# Designing a minibinder for a bacterial acetyltransferase

The target is a bacterial acetyltransferase of the isoleucine patch superfamily.

Target sequence: MSKSVVITGRLIISIDKRSTVSIGDHVVLNSVVSKNSLEARGPVIIKSLSPSARIKIGPETGITSSTISAMIDVTIGARVLIGSGCIITDSDHHIVRPQEGRSRRHLGLPAAEPHHAVMIEDDVFIGARSIVLKGVTIGRGSVIGAGSVVSRNIAPNTIAAGNPCMPVGKVGE

Starting binder sequence: MRFEIGDGLVIELESDEPQHEINAAWIFYEAWKDDADPDDEELVEDFLEKIREKAEKYGAKVPQ

In silico complex, binder last:
């Protein structure tokens, strides 16, 4: 039996009927649901929010109980590890600034802008419960500490953590 | 392998041979089918149809 893609537990898919989802060879999507009340984990969620949105998950990548939500483009490279409870998104999901005197509650989704695309390059490790925000590129080989909020690009081979997520060292040094 | 579903949805599942690509598509289909939004029922059914068509085209078997 091939193990091209391994899905454990429930995978929630909510994709726009004109979007693209690409999943590479040997990807693992692990939805861990704990019966232990001390730790609640959820499904892996793959969501596209608009026509022409693209989600790509490169080969050998593993994702645990995390949400990927794309308005324009979320690209995850090869051999990436995404720890439990992460959110990776290229959208704010709501318009932040009021427009034409209207409340945020009554505005639709933000417009998709190309620079909002998210890129997680090859061999990146993202620690549990981290958030990757619109427009971020996390460079090849970098390590993101658990619980981080990544709102700016991270250079390759960088160890970064915190909110805001900031470099704290280099991988291999 | 590329699956074009409905009026523009694209699902791509790549592996080293057609049987493995069909197996991956089946796994994705089953996961989607079990929790699909009712509004997506036609897309999910079309994906199943496309899996069967591609399997026949490439001489692969649909699992289960």
């Amino acid at each position: 039996m091939s193990k091209s893609v391994v899905i454990t537990g429930r995978l929630i898919i909510s994709i726009d009927k004109r979007s693209t989802v690409s999943i590479g060879d040997h990807v693992v999507l692990n939805s861990v649901v704990s019966k232990n009340s001390l730790e609640a984990r959820g499904p892996v969620i793959i969501k596209s929010l608009s026509p022409s949105a693209r989600i790509k998950i490169g080969p050998e990548t593993g994702i645990t109980s995390s949400t990927i939500s794309a308005m324009i483009d979320v690209t995850i490279g090869a051999r990436v590890l995404i720890g439990s409870g992460c959110i990776i998104t290229d959208s704010d999901h709501h318009i932040v600034r009021p427009q034409e005197g209207r409340s945020r509650r009554h505005l639709g989704l933000p417009a998709a802008e190309p620079h909002h695309a998210v890129m997680i390059e090859d061999d990146v490790f993202i620690g549990a419960r981290s958030i990757v925000l619109k427009g971020v590129t996390i460079g090849r080989g970098s390590v993101i500490g658990a619980g981080s909020v990544v709102s700016r690009n991270i250079a390759p081979n960088t160890i970064a953590a915190g909110n805001p997520c900031m470099p704290v060292g280099k991988v291999g040094e | 392998m590329r699956f074009e579903i409905g009026d523009g949805l694209v699902i791509e599942l790549e592996s080293d041979e057609p049987q493995h690509e069909i197996n991956a598509a089946w796994i994705f289909y089953e996961a989607w089918k079990d929790d699909a939004d009712p509004d997506d029922e036609e897309l999910v059914e079309d994906f199943l149809e496309k899996i069967r068509e591609k399997a026949e085209k490439y001489g692969a078997k649909v699992p289960q």

Nothing here rests on binding experiments; every structure and outcome is a prediction.

## Strand 2 and the ends of helix 1

Q: What does L9P+E14D+H20L do to the starting binder, our first baseline?

A: Predicted affinity falls sharply, and no reliable binding pose emerges. In strand 2, binder L9 and E14 form backbone hydrogen bonds with target K17 and D25. Proline lacks an amide hydrogen and may disrupt this pairing, though the swaps are not separated.

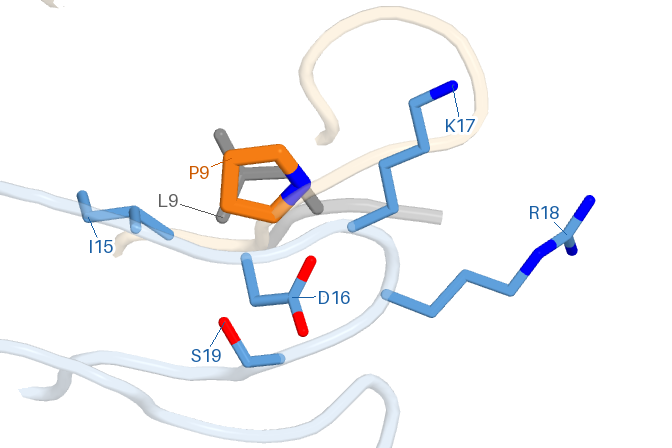
L9P beside target I15 to S19, with the old side chain gray, the new one orange and target residues blue. Here and below, any dashes link polar atoms that lie close in one sampled model; the description keeps to bonds found in a majority of the models.

Q: How does H20Q, in helix 1, fare?

A: It is strongly disfavored by the calculation. Histidine and glutamine both only graze target S2 and S4, so the contacts do not explain the loss.

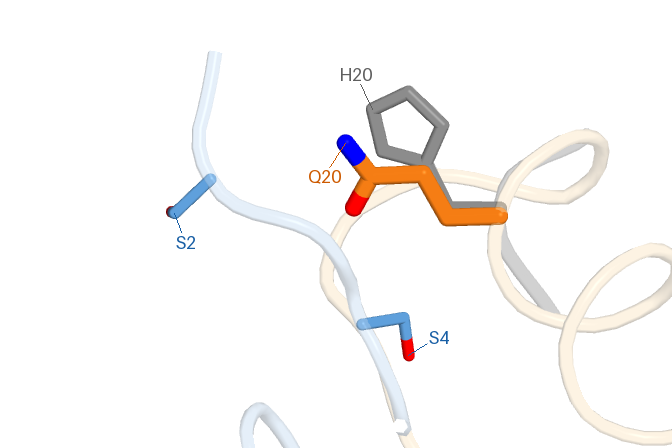
H20Q with target S2 and S4.

Q: What about H20E at the same position?

A: This swap is expected to reduce affinity. Glutamate rests against target S2, and binder D7 gains a backbone hydrogen bond to target R18, leaving the cause unclear.

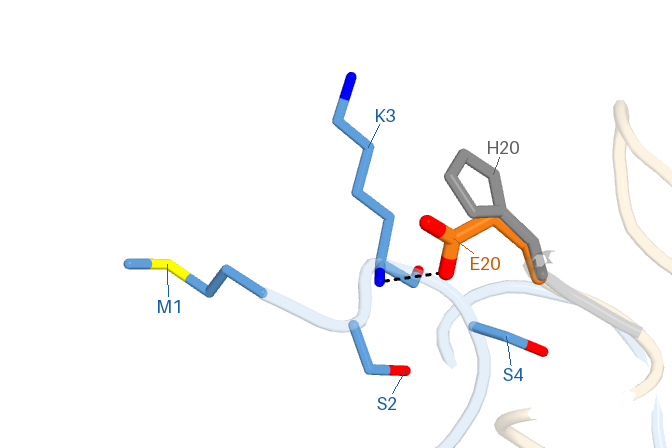
H20E with target M1 to S4.

Q: What follows from V10T+D35N, in strand 2 and helix 1?

A: Predicted affinity drops steeply. Threonine keeps valine's backbone bonds to target S19 and V21 and its contact with T20. Asparagine touches target R10 and bonds to the L11 backbone, but loses aspartate's salt bridge to R10, a plausible cost.

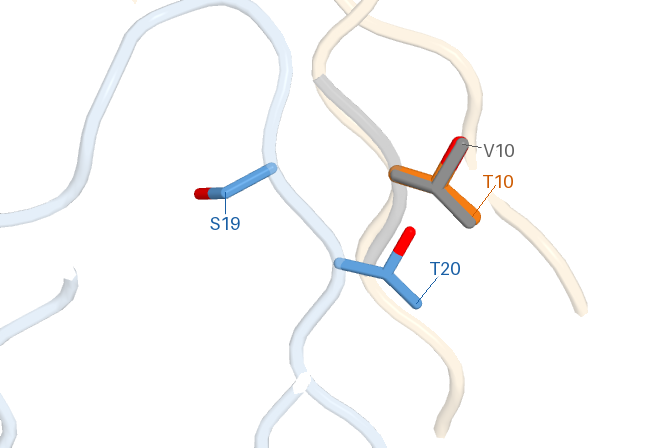
V10T with target S19 and T20.

Q: How does strand 2 respond to G8R+L9P?

A: The calculation strongly disfavors the pair and finds no dependable pose. Binder G8 only skims target K17 to S19, whereas L9 lies against I15 and K17. Proline is again a suspect, although replacing a flexible glycine could also matter.

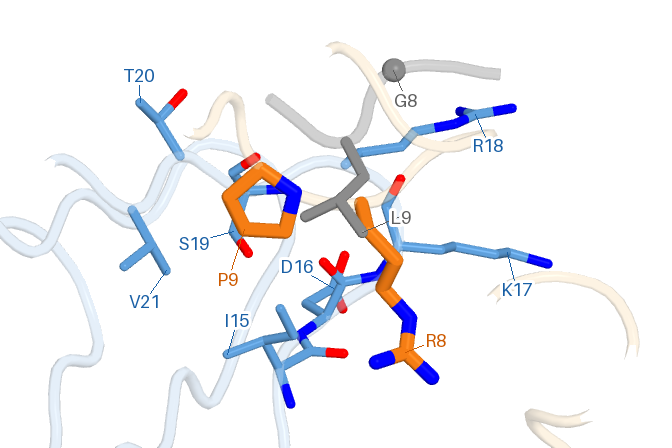
G8R+L9P laid onto the baseline pose, with target I15 to V21.

Q: What is the effect of L9S+E14F+N23S?

A: A large loss of affinity is expected, and the binder's placement becomes uncertain. Serine may be too small to replace leucine against target I15 and K17. Changes to binder E14, which pairs with target D25, and binder N23, which has no steady contact, may contribute.

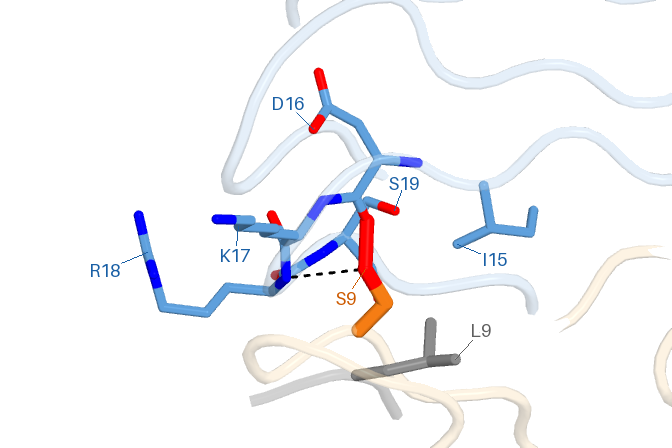
L9S with target I15 to S19.

## The hydrophobic face and the loop after strand 2

Q: Does L13I, in strand 2, make a difference?

A: Yes, predicted affinity falls. Leucine sits against target I23, while isoleucine hardly reaches it, perhaps because it branches closer to the backbone. A new bond from binder D7 to target R18 apparently does not compensate.

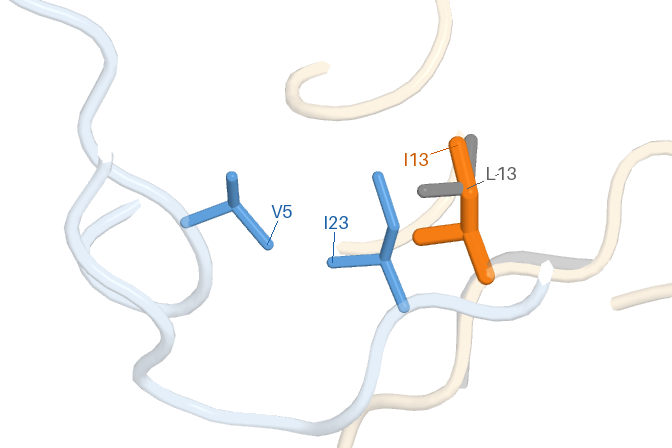
L13I with target V5 and I23.

Q: How does I11Q+F28L+L43R, spanning strand 2 and two helices, compare?

A: It is heavily disfavored by the calculation, with no trustworthy pose. In the baseline, binder F28 covers target I13 and I23, binder I11 brushes I15 and V21, and binder L43 meets K17. Making these side chains smaller or more polar probably weakens hydrophobic packing.

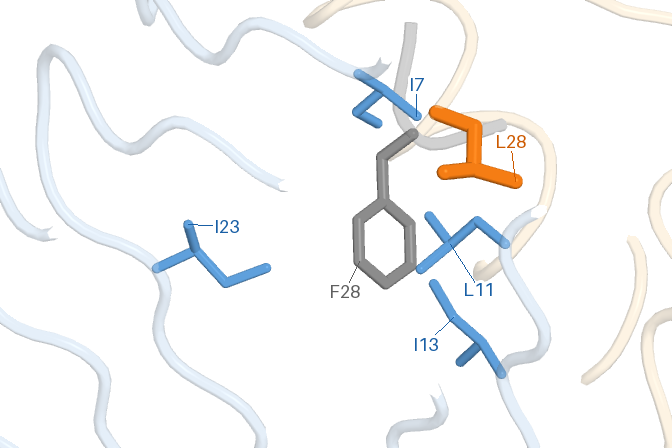
F28L with target I7, L11, I13 and I23.

Q: What does E14V+S15A+D16K do where strand 2 becomes a loop?

A: It is expected to enhance affinity and becomes the baseline. Binder V14 adds backbone pairing with target I23 to that with D25, and binder A15 trades a hydrogen bond to D25 for packing. Binder K16 scarcely contacts D25 but removes a negative charge beside it. Relieved repulsion is plausible, though no swap is isolated.

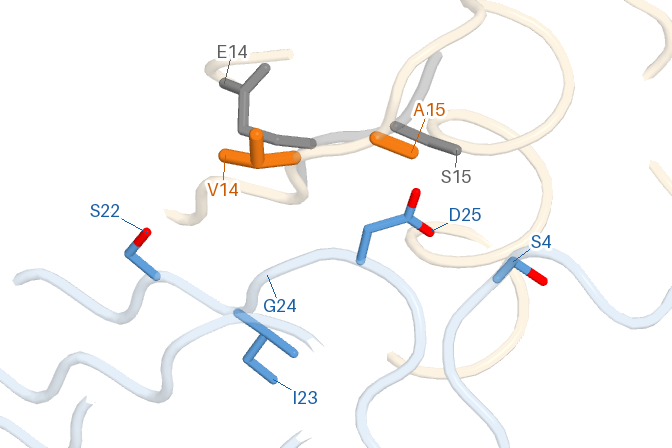
E14V+S15A with target S4 and S22 to D25.

Q: What happens with L13Y+A31V?

A: Predicted affinity falls a long way. Tyrosine retains leucine's contact with target I23, and valine in helix 1 adds target I7 to alanine's contact with L11. No lost contact explains this; the extra bulk may fit poorly.

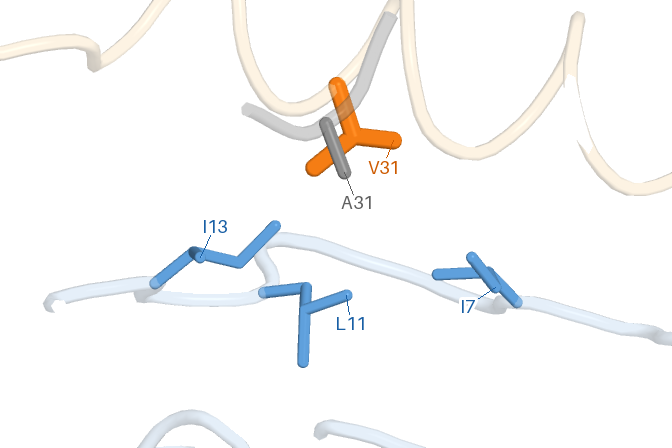
A31V with target I7, L11 and I13.

Q: And F28I alone, in helix 1?

A: This swap is expected to reduce affinity greatly. Phenylalanine presses on target I13, V21 and I23, whereas isoleucine only skims the patch, and binder L13 also loses its hold on I23. The ring's reach appears important.

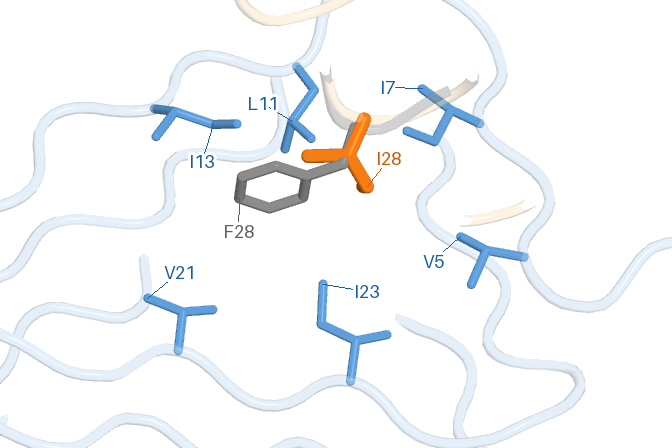
F28I with target I7, L11, I13, V21 and I23.

Q: What comes of H20E+I27T in the same helix?

A: Predicted affinity rises, and both swaps enter the baseline. Binder T27 keeps isoleucine's contact with target I7, while position 20 goes from grazing target S4 to placing a like charge near D25. These contacts do not explain the gain. H20E alone is disfavored on the earlier baseline, so I27T or the altered surroundings may be responsible.

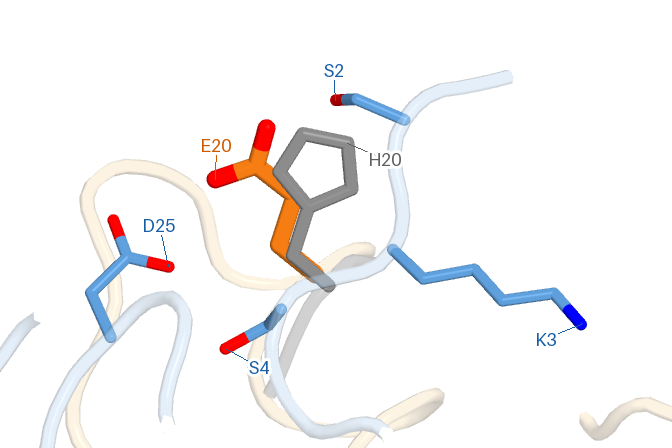
H20E with target S2, K3, S4 and D25.

Q: How does helix 1 take T27M+W32F?

A: The variant is disfavored by the calculation. Binder M27 still meets target I7, and binder F32 still meets I13 and I15. Neighbors gain contacts with target V21 and I13, while binder D35 loses packing against R10, so no clear cause stands out.

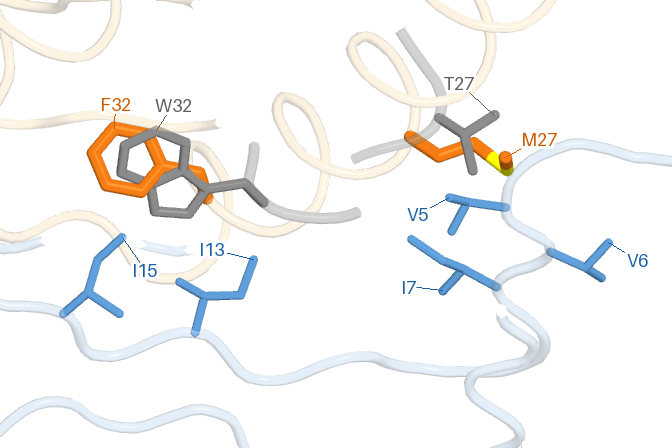
T27M+W32F with target I7, I13 and I15.

Q: What results from L13S+W32A?

A: Predicted affinity falls sharply. Serine nearly loses target I23, and alanine only brushes I13 where tryptophan covers I13 and I15. Although binder I11 gains target V21, the smaller side chains probably bury too little hydrophobic surface.

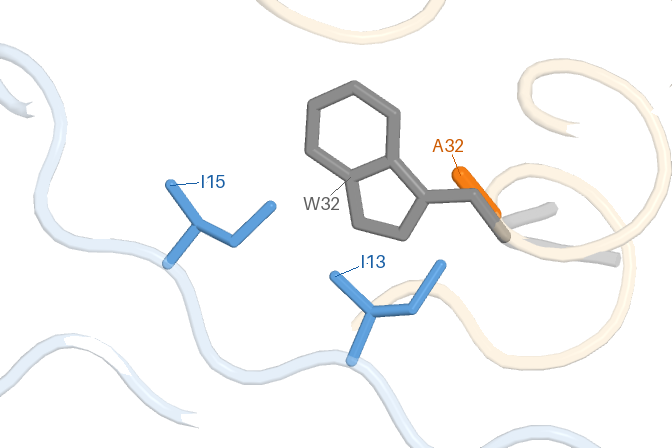
W32A with target I13 and I15.

## The paired strand and its neighboring helix

Q: Where does E12R+V14I+F28H lead?

A: It is expected to reduce affinity substantially, and no convincing pose remains. Binder E12 and V14 normally pair with the target backbone, and E12 also bonds to target S22. Disturbing that bond, or offering target I13 and I23 a more polar ring, could be costly.

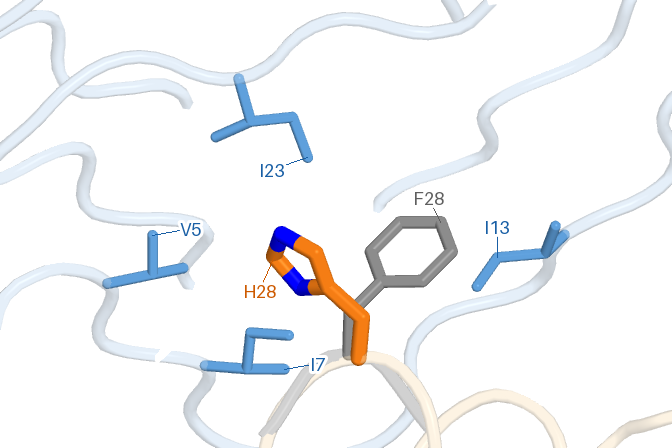
F28H laid onto the baseline pose, with target V5, I7, I13 and I23.

Q: How does V10Y+F28M+A31S fare?

A: The calculation strongly disfavors it and cannot place the binder reliably. The swaps put more bulk by target T20, remove the ring against I13 and I23, and bring a hydroxyl toward I7 and L11. Any of these could contribute.

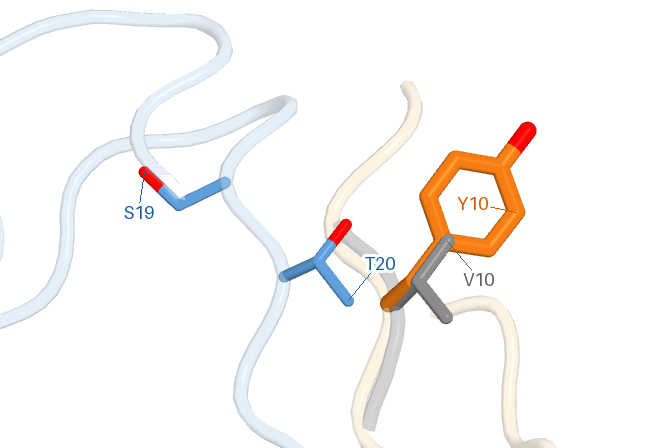
V10Y with target S19 and T20.

Q: What does L9R do in strand 2?

A: It is favored by the calculation and joins the baseline. Arginine keeps leucine's packing against target I15 and K17, adds target D16, and hydrogen-bonds to the I15 backbone. Its long chain and polar tip seem to suit this loop. Position 9 loses its backbone bond to K17, but binder D7 now touches K17 and pairs with target R18. Binder I11 gains target I15 as binder W32 releases it, and binder L43 leaves K17.

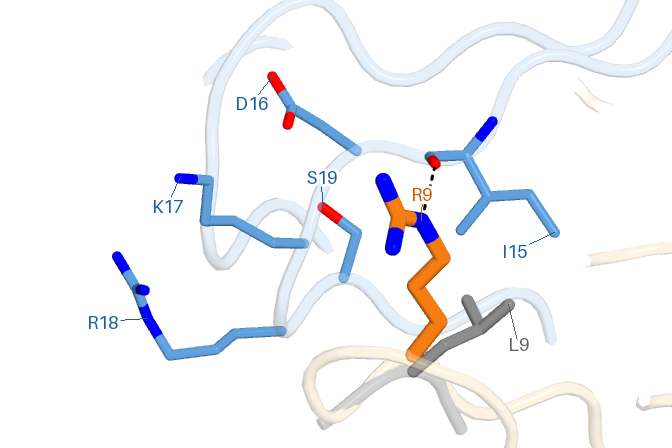
L9R with target I15 to S19.

Q: What if V14E+E20H restores two starting residues?

A: Predicted affinity is essentially unchanged, so the baseline stays. Binder E14 keeps the backbone bonds to target I23 and D25, H20 meets target S2 instead of setting a negative charge near D25, and binder E12 gains target T20. The earlier gains may therefore owe more to the accompanying swaps, unless these two reversals cancel.

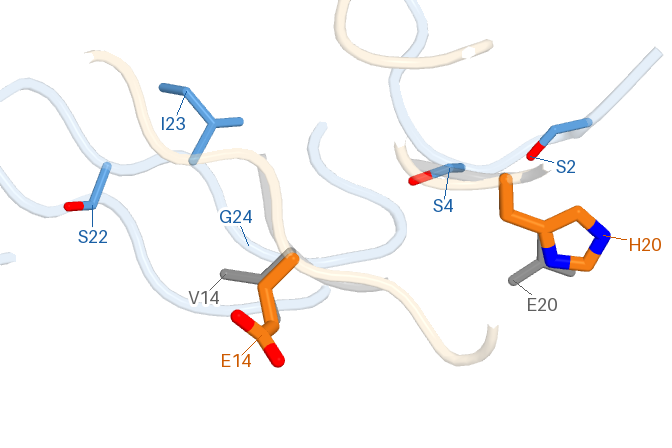
V14E+E20H with target S2, S4 and S22 to G24.

Q: What is the outcome of R9V+A31I?

A: Predicted affinity drops markedly. Valine still touches target I15 and K17 but loses arginine's hydrogen bond and its contact with target D16. Isoleucine keeps target I7 but loses L11, binder F28 loses both, and binder D35 stops packing against target R10. Bulk at position 31 may displace the helix.

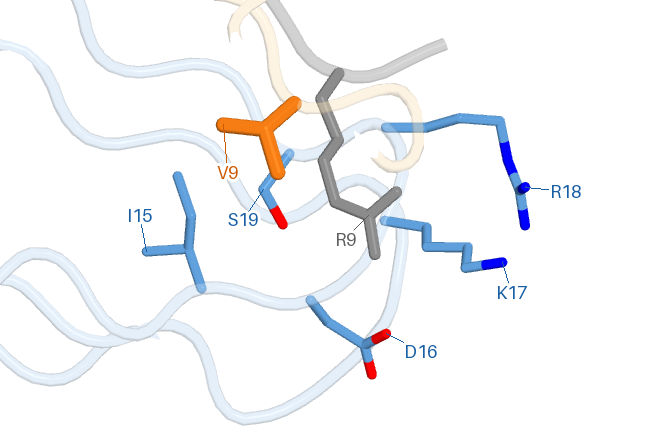
R9V with target I15 to S19.

## The whole interface

The best design carries L9R+E14V+S15A+D16K+H20E+I27T. Its predicted affinity is far above that of the starting binder, and its interface is modelled with confidence.

Final binder sequence: MRFEIGDGRVIELVAKEPQEEINAAWTFYEAWKDDADPDDEELVEDFLEKIREKAEKYGAKVPQ

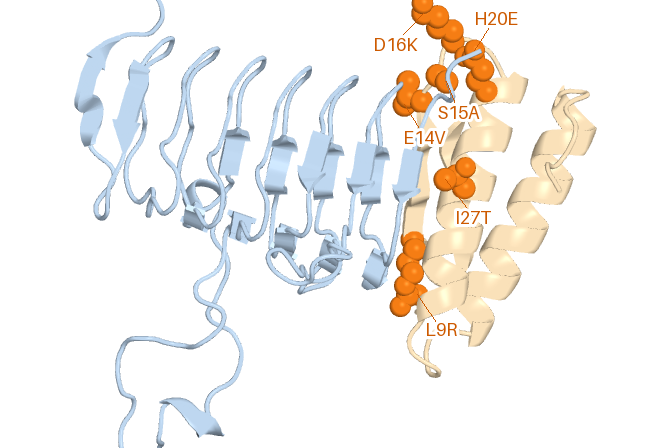
The final complex, with the target pale blue, the binder pale orange and side chains that differ from the start as orange spheres.

The predictions favor a binder strand whose residues 10, 12 and 14 pair with the target backbone from S19 to D25, beside a helix covering the hydrophobic patch. That patch appears best served by phenylalanine at binder position 28, leucine at 13, a large aromatic such as tryptophan at 32 and a small alanine at 31. Single swaps support the first two; the others rest on combined changes.

At the edges, the calculation favors arginine at binder position 9 against target I15 to K17. More tentatively, it favors aspartate at 35 opposite target R10, threonine at 27 against I7, and no acidic side chain at binder position 16 near D25. The changes to avoid, as predicted here, are proline in the pairing strand, loss of the phenyl ring at 28, small side chains at 13 and 32, and added bulk at 31.